The target was an HNH endonuclease from Bacillales, or possibly one domain of it. Its binding site consisted largely of loops, bordered by acidic residues on helices.

Target sequence: MGTPPRYGERRISKELYDELRDGTPTAKLREKVNEGIEDKIGTPDPALPGKYITDRLQADHIVSMKNIAKMENFDKSTKEQQLKVLNNEENFLGLSEAANKSKGSKSYSDWTIYKKEKIEVDPKFREEMIKKEKELEMKLQK

Starting 92-residue minibinder: SGGPENEAQILEVESREGRALLIRVPPRLASEELRRRFVAAVREFGRRKGVDLKLKVAMFPEYGLVVLIVVASAEDRAELRRIAERLIREAQ

Modelled complex:
Amino acid sequence: MGTPPRYGERRISKELYDELRDGTPTAKLREKVNEGIEDKIGTPDPALPGKYITDRLQADHIVSMKNIAKMENFDKSTKEQQLKVLNNEENFLGLSEAANKSKGSKSYSDWTIYKKEKIEVDPKFREEMIKKEKELEMKLQK
Amino acid sequence: SGGPENEAQILEVESREGRALLIRVPPRLASEELRRRFVAAVREFGRRKGVDLKLKVAMFPEYGLVVLIVVASAEDRAELRRIAERLIREAQ
Repeated sequence: MGTPPRYGERRISKELYDELRDGTPTAKLREKVNEGIEDKIGTPDPALPGKYITDRLQADHIVSMKNIAKMENFDKSTKEQQLKVLNNEENFLGLSEAANKSKGSKSYSDWTIYKKEKIEVDPKFREEMIKKEKELEMKLQK
Repeated sequence: SGGPENEAQILEVESREGRALLIRVPPRLASEELRRRFVAAVREFGRRKGVDLKLKVAMFPEYGLVVLIVVASAEDRAELRRIAERLIREAQ
């Protein structure tokens, strides 16, 4: 079993964090999560039972940018290295706008409900994403 | 199985472009002829009302026929719902 990442306070300046935020996700990542989007319009939202994909997906960090910025040694990397971590393709999922707004910066362990419509996040989807989030946390910490 | 997934559905949904009707016809009822009938009916409705309706139609092996129509007017959505119900009924 892997070691959980060590999280602490924000280790970088607000100014650097804001600069990094402007650098992720890249346009290429936004395109990637929307590959085949035309074939997804009108199909079920995998996160929100009873809702459907009606628009382009939002490119969302599986391990949030907030949590990545708190990882041990993140502050000791160059800005170029920090952006590479933040733009790792493996750490992105396309979410509907509703799912993305509901999740915000929460982990999949913490995101259980779309409060606006009182929809429980699909348990099977959430279980899968919790596993992926933990795996990515260990990979990204390295 | 006999759940809602095996029956045709007409749902009101929200999109970035506005409120829309989402029509889902299961694979057992879906056909290219029904697809053509939906496209023709929605386009005729648009001509008759003098409105541009944004229409997405697709066929999926798993989900059947999917029709998404962006319709701001509640009255127009209600009329289009009735049209969709008729087309689905005729396909059964």

The binder's β-strands lay against target Ile41, Gly42, Thr43, Pro44, Tyr52 and Thr54, while target Glu38, Asp39, Asp55 and Glu97 supplied negative charge. All structures were modelled, and every verdict on binding is a prediction drawn from those models, not a measurement. Each binder mutant was built on and compared with the best design so far, the incumbent.

The first mutant combined p.Arg24Ile and p.Tyr63Trp. Binder Arg24, on strand 2, had lain against and hydrogen-bonded to target Tyr52, while Tyr63, on strand 4, had covered target Thr43 and Pro44. Predicted binding was reduced, and the starting design was kept. The mutant could not be placed reliably; losing the arginine's hydrogen bond may have mattered, but the mutations were not separated.

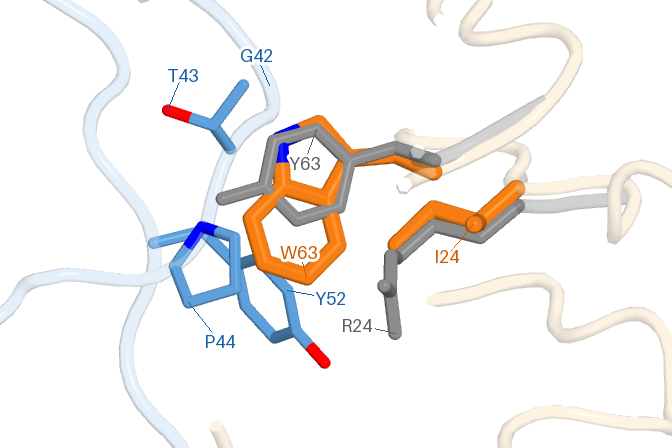
Mutations p.Arg24Ile and p.Tyr63Trp, with old side chains gray, new ones orange, and target Gly42, Thr43, Pro44 and Tyr52 blue. Each close-up shows one of several predicted models, with close polar atoms joined by dashes; some don't hold up in repeat predictions, and the text doesn't count them.

On strand 3, p.Phe60Asn replaced a ring that had rested on target Asp39 and Thr43. The mutation was expected to enhance affinity and was carried forward. Asn60 hydrogen-bonded to the backbone of target Asp39, and binder Leu68 gained contact with target Thr54. A small amide probably suited this polar edge better than a hydrophobic ring.

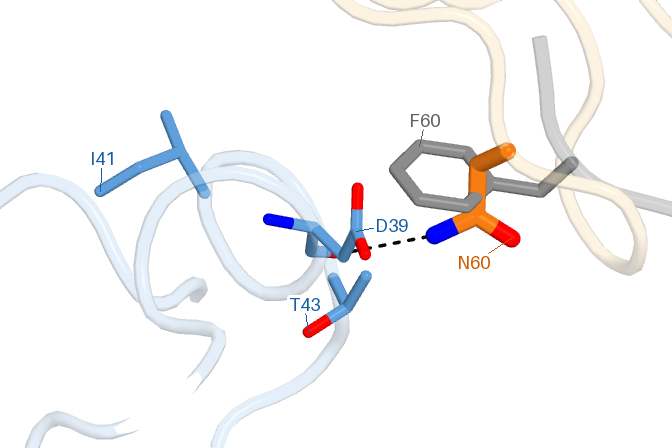
Mutation p.Phe60Asn beside target Asp39, Ile41 and Thr43.

The loop mutation p.Arg16Asn removed an arginine that had made a backbone hydrogen bond to target Asp55 and a salt bridge with target Glu97. Predicted binding was unchanged, so the incumbent stood. Asn16 kept the backbone bond, leaned on Asp55 and hydrogen-bonded to Glu97, suggesting that a neutral donor could stand in for the charge.

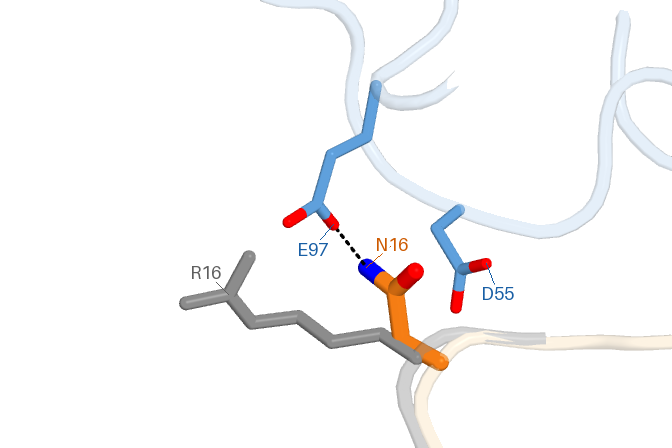
Mutation p.Arg16Asn with target Asp55 and Glu97.

Next, p.Ala58Asp and p.Asn60Arg altered strand 3, where Ala58 had grazed target Glu38 and Asn60 had bonded to the backbone of target Asp39. The pair was predicted to destabilize the complex severely and was discarded. No dependable arrangement emerged. Repulsion between the new aspartate and the target's acidic helix, or loss of the asparagine's bond, could have been responsible.

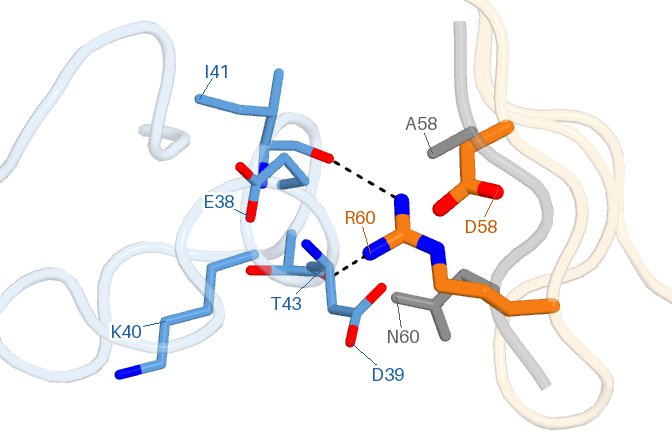
Mutations p.Ala58Asp and p.Asn60Arg near target Glu38, Asp39, Ile41 and Thr43.

Another mutant carried p.Gly3Ser, p.Gln9Glu, p.Leu11Val and p.Arg35Lys. Of the original residues, only Leu11 on strand 1 had held a steady contact, with target Tyr52. There was no appreciable predicted gain or loss, and the set was not adopted. Val11 still met Tyr52 and binder Glu9 hydrogen-bonded to it, while binder Leu68 left target Thr54, so small effects may have cancelled.

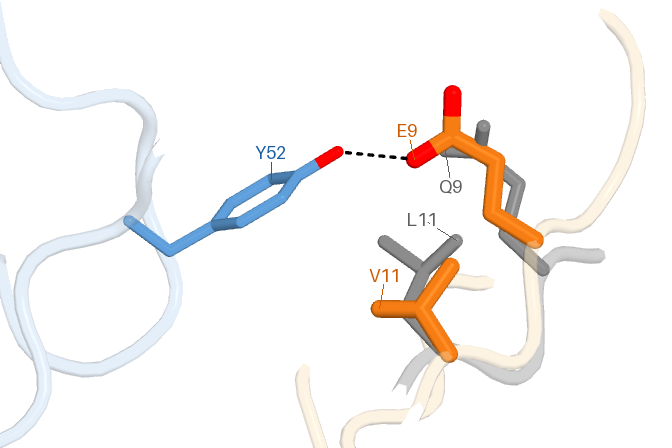
Mutations p.Leu11Val and p.Gln9Glu around target Tyr52.

The mutations p.Pro4Ser, in the N-terminal loop, and p.Arg36Glu, in helix 1, replaced residues with no lasting hold on the target. Expected affinity stayed about the same, and the incumbent remained. Neither new residue engaged the target, which probably explained the result, although binder Arg24 acquired a hydrogen bond to the backbone of target Gly42.

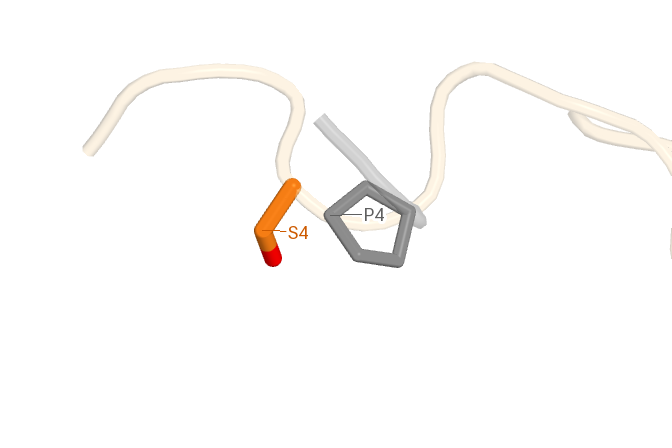
Mutation p.Pro4Ser, with the old binder superimposed on the new pose and no target residue close enough to draw.

On strand 2, p.Leu22His changed a leucine seated against target Gly42 and Tyr52. A large predicted loss followed, and leucine was retained. The modelling gave no trustworthy contacts for histidine. A surface formed by glycine and an aromatic ring plausibly favored an aliphatic partner over a polar ring whose nitrogens would need hydrogen bonds.

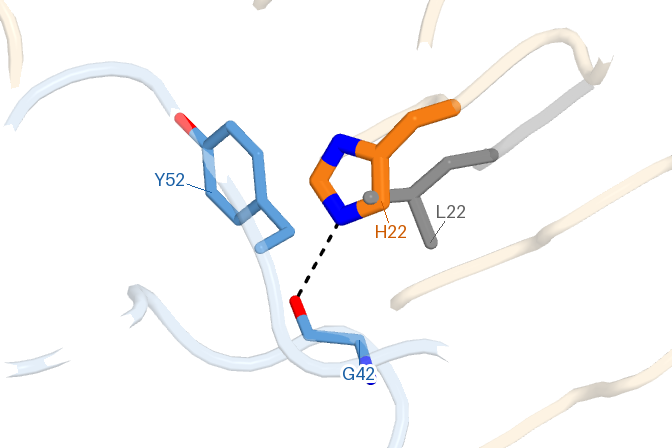
Mutation p.Leu22His with target Gly42 and Tyr52.

The next mutant paired p.Leu11Phe with p.Val66Asn. Leu11 had touched target Tyr52, and Val66, on strand 4, target Gly42. Together they were predicted to strengthen binding greatly, and this mutant became the incumbent. Phe11 lay against Tyr52, while Asn66 kept the Gly42 contact and hydrogen-bonded to the backbone of target Ile41. Binder Arg24 bonded to the Gly42 backbone, and binder Lys56 gained contact with Ile41 and a salt bridge to target Asp55, although binder Val13 and Glu14 lost their hold on target Thr54. Aromatic packing and better pairing with the loop backbone may both have contributed; neither mutation was tested alone.

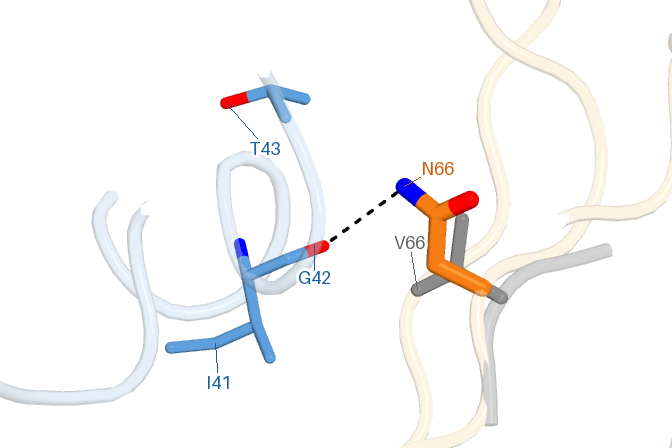
Mutation p.Val66Asn beside target Ile41, Gly42 and Thr43.

The mutations p.Leu22Arg, p.Arg24Glu, p.Lys56Gly and p.Leu68Phe spanned strands 2 to 4. Leu22 and Arg24 had engaged target Gly42 and Tyr52, and Lys56 and Leu68 target Ile41 and Thr54, with the lysine also pairing with target Asp55. Predicted binding was sharply reduced, and all were rejected. Without a reliable pose the cause remained uncertain, but the set put charge into a hydrophobic contact and removed side chains that had bonded to the target's loops.

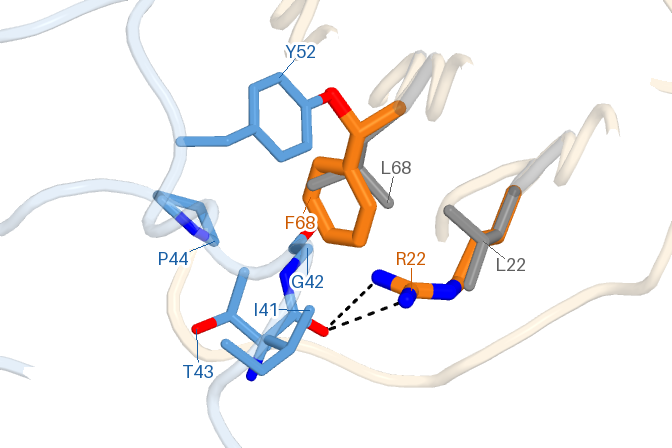
Mutations p.Leu22Arg and p.Leu68Phe near target Ile41 to Pro44 and Tyr52, with the old binder overlaid on the new pose.

In the following mutant, p.Arg16Asn accompanied p.Asn66Glu. Arg16 had contacted target Asp55, and Asn66 target Gly42 and the Ile41 backbone. The combination was expected to reduce affinity markedly and was dropped. Its binding geometry was unresolved. Because p.Arg16Asn had been neutral earlier, suspicion fell on binder Glu66, whose carboxylate could not donate a hydrogen bond to a backbone carbonyl.

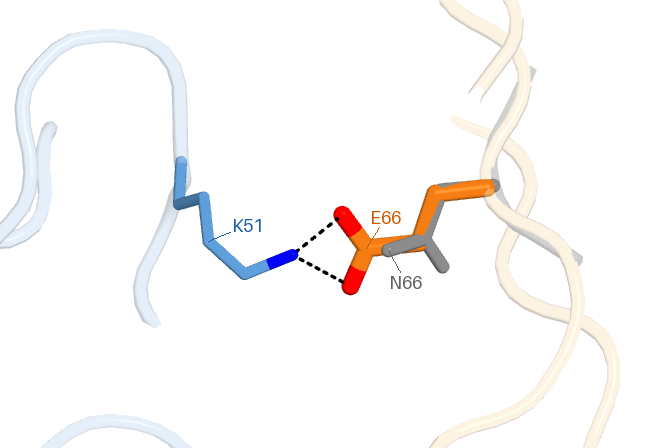
Mutation p.Asn66Glu near target Lys51, with the old binder superimposed on the new pose.

A further mutant brought together p.Phe38Leu, p.Ala58Phe, p.Asn60His and p.Tyr63His. Binder Phe38, in helix 1, had lacked a steady target partner; Ala58 and, faintly, Asn60 had touched target Asp39, and Tyr63 target Thr43. The predicted loss was large, leaving the incumbent in place. Phe58 pressed on target Glu38 and Ile41, and the histidines met Asp39 and Thr43. Binder Val13 and Glu14 regained target Thr54, but binder Lys56 lost target Ile41, Thr54 and Asp55. The bulky Phe58 may have displaced this neighboring lysine.

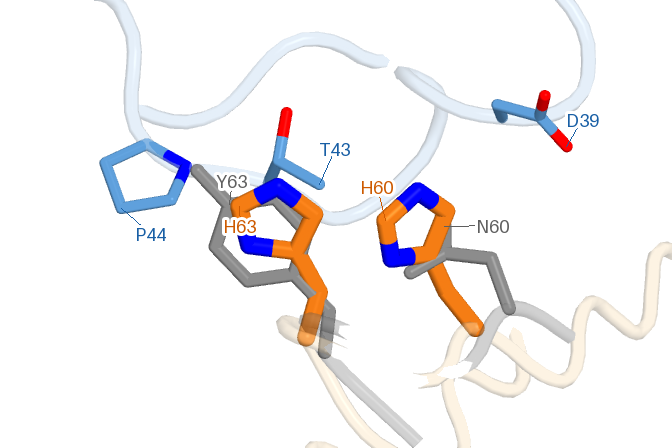
Mutations p.Asn60His and p.Tyr63His with target Asp39, Thr43 and Pro44.

The pair p.Ser15Asn and p.Tyr63Trp replaced a loop serine touching target Thr54 and the tyrosine over target Thr43. Predicted binding was essentially unchanged, and neither was kept. Asn15 bonded to the Thr54 backbone and reached target Asp55, and Trp63 extended to target Pro44, but binder Lys56 lost its own bond to Thr54, perhaps an even exchange. The tolerance of tryptophan here pointed to p.Arg24Ile as the likelier problem in the first mutant.

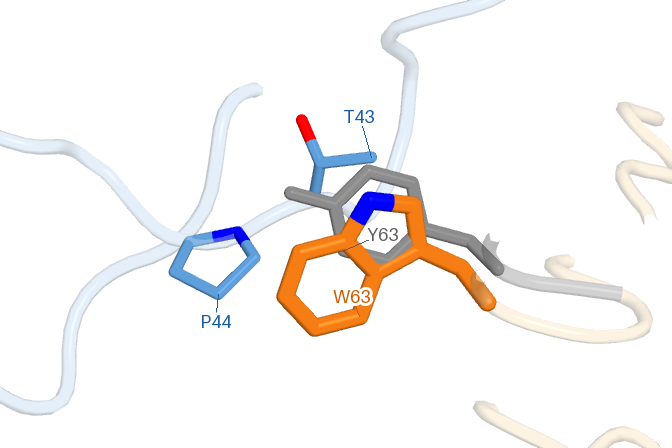
Mutation p.Tyr63Trp over target Thr43 and Pro44.

The single mutation p.Ala58Leu enlarged the strand 3 side chain adjoining target Asp39. It was predicted to weaken binding substantially, so alanine stayed. Although no convincing complex was obtained, the result suggested too little room beside the target helix, consistent with the earlier mutants bearing aspartate or phenylalanine here.

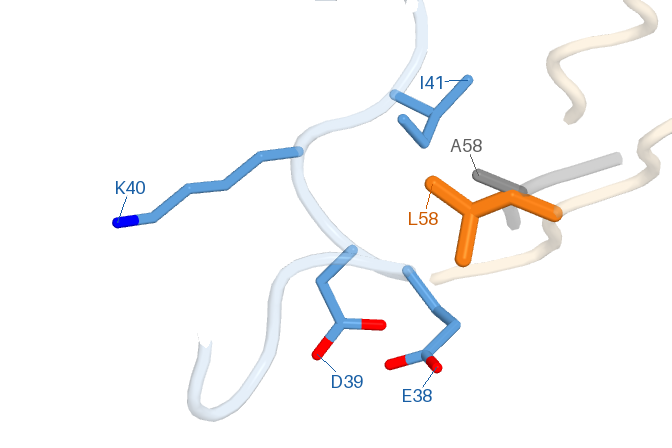
Mutation p.Ala58Leu beside target Glu38, Asp39, Lys40 and Ile41.

In helix 1, p.Arg35Lys was then tested alone, at a position without persistent target contact. It left expected affinity much as before and was not retained. The lysine likewise found no target partner, as seemed natural for a conservative exchange outside the interface.

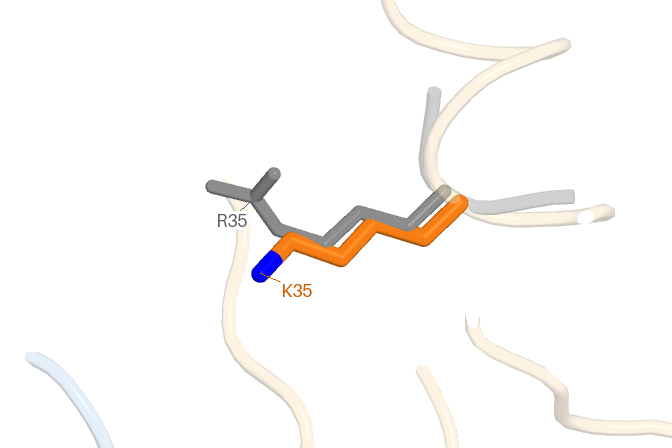
Mutation p.Arg35Lys, with no target residue near enough to show.

Another combination comprised p.Ser1Gln, p.Gln9Glu, p.Arg47Glu and p.Ala58Gly. Among the replaced residues, only Ala58 had consistently touched the target, at Asp39. This mutant was predicted to stabilize the complex and became the incumbent. Gly58 only brushed target Glu38 and Asp39, Glu9 skimmed target Tyr52, and binder Gln1 and Glu47 stayed unengaged. Binder Asn66 lost its bond to target Ile41. These contacts did not explain the gain; relief of crowding at position 58 was plausible but not isolated.

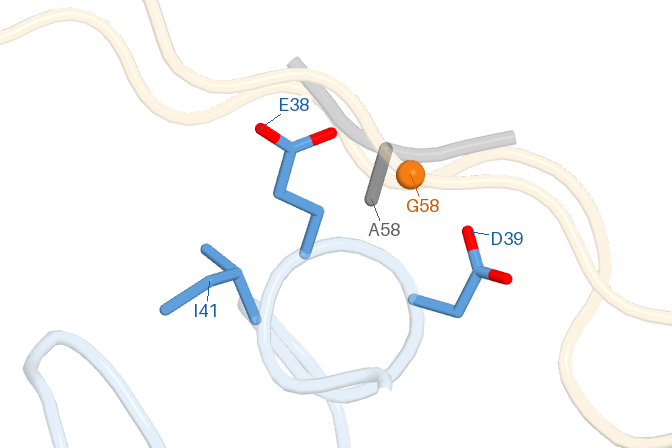
Mutation p.Ala58Gly near target Glu38, Asp39 and Ile41.

The mutations p.Glu14Leu, p.Arg16Ile, p.Leu22Thr and p.Val57His were introduced together. Glu14 and Val57 had made glancing contact with target Thr54 and Glu38, respectively; Arg16 had bonded to target Asp55 and Glu97, and Leu22 had covered target Gly42 and Tyr52. Predicted binding fell steeply, and the incumbent was kept. The new contacts could not be established. Losing the polar side chain at position 16 or the leucine at position 22 offered possible explanations.

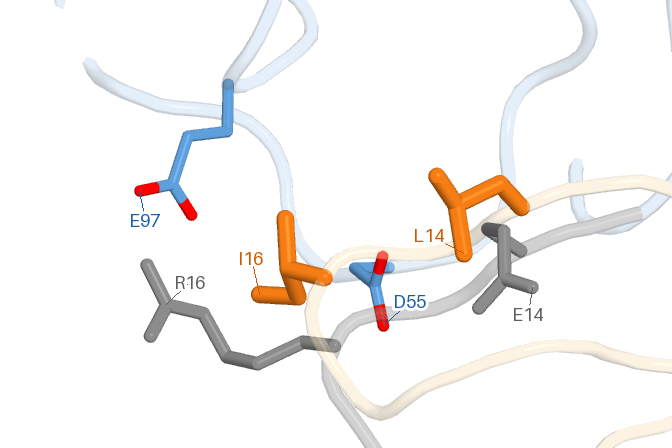
Mutations p.Arg16Ile and p.Glu14Leu with target Asp55 and Glu97.

The best design overall therefore carried p.Ser1Gln, p.Gln9Glu, p.Leu11Phe, p.Arg47Glu, p.Ala58Gly, p.Phe60Asn and p.Val66Asn. Its predicted binding was greatly improved over the start, and its interface was modelled with confidence.

Final sequence: QGGPENEAEIFEVESREGRALLIRVPPRLASEELRRRFVAAVREFGERKGVDLKLKVGMNPEYGLNVLIVVASAEDRAELRRIAERLIREAQ

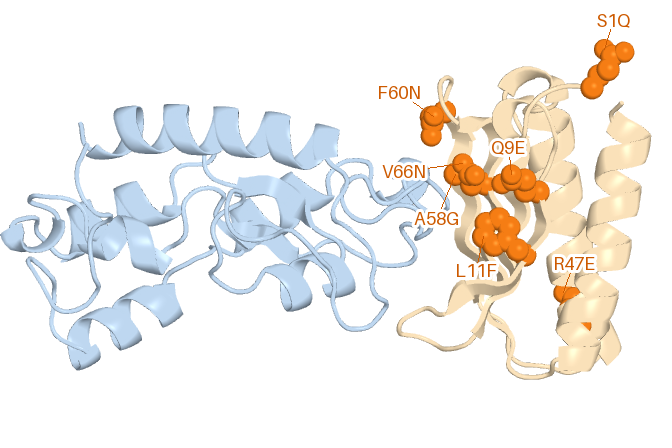
The final complex, with the target pale blue, the binder pale orange and side chains differing from the start as orange spheres.

Overall, the predictions favored a binder sheet that combined hydrophobic cover for target Tyr52 with hydrogen bonds to the target's backbone. Around Tyr52 and Gly42, this meant binder Leu22 and Arg24, with phenylalanine at position 11. Along target Asp39 to Gly42, small neutral amides were favored at binder positions 60 and 66, although Asn66 and Phe11 were supported only as a pair. Binder Lys56 and Leu68 held target Ile41 and Thr54, the lysine also pairing with target Asp55. Binder position 16 accepted arginine or asparagine opposite target Asp55 and Glu97, and position 63 apparently tyrosine or tryptophan over target Thr43 and Pro44. The predictions disfavored anything larger than alanine at binder position 58 and polar replacements for Leu22, and, on the less direct evidence of combined mutants, an acid at position 66 or the removal of Arg24 or Lys56.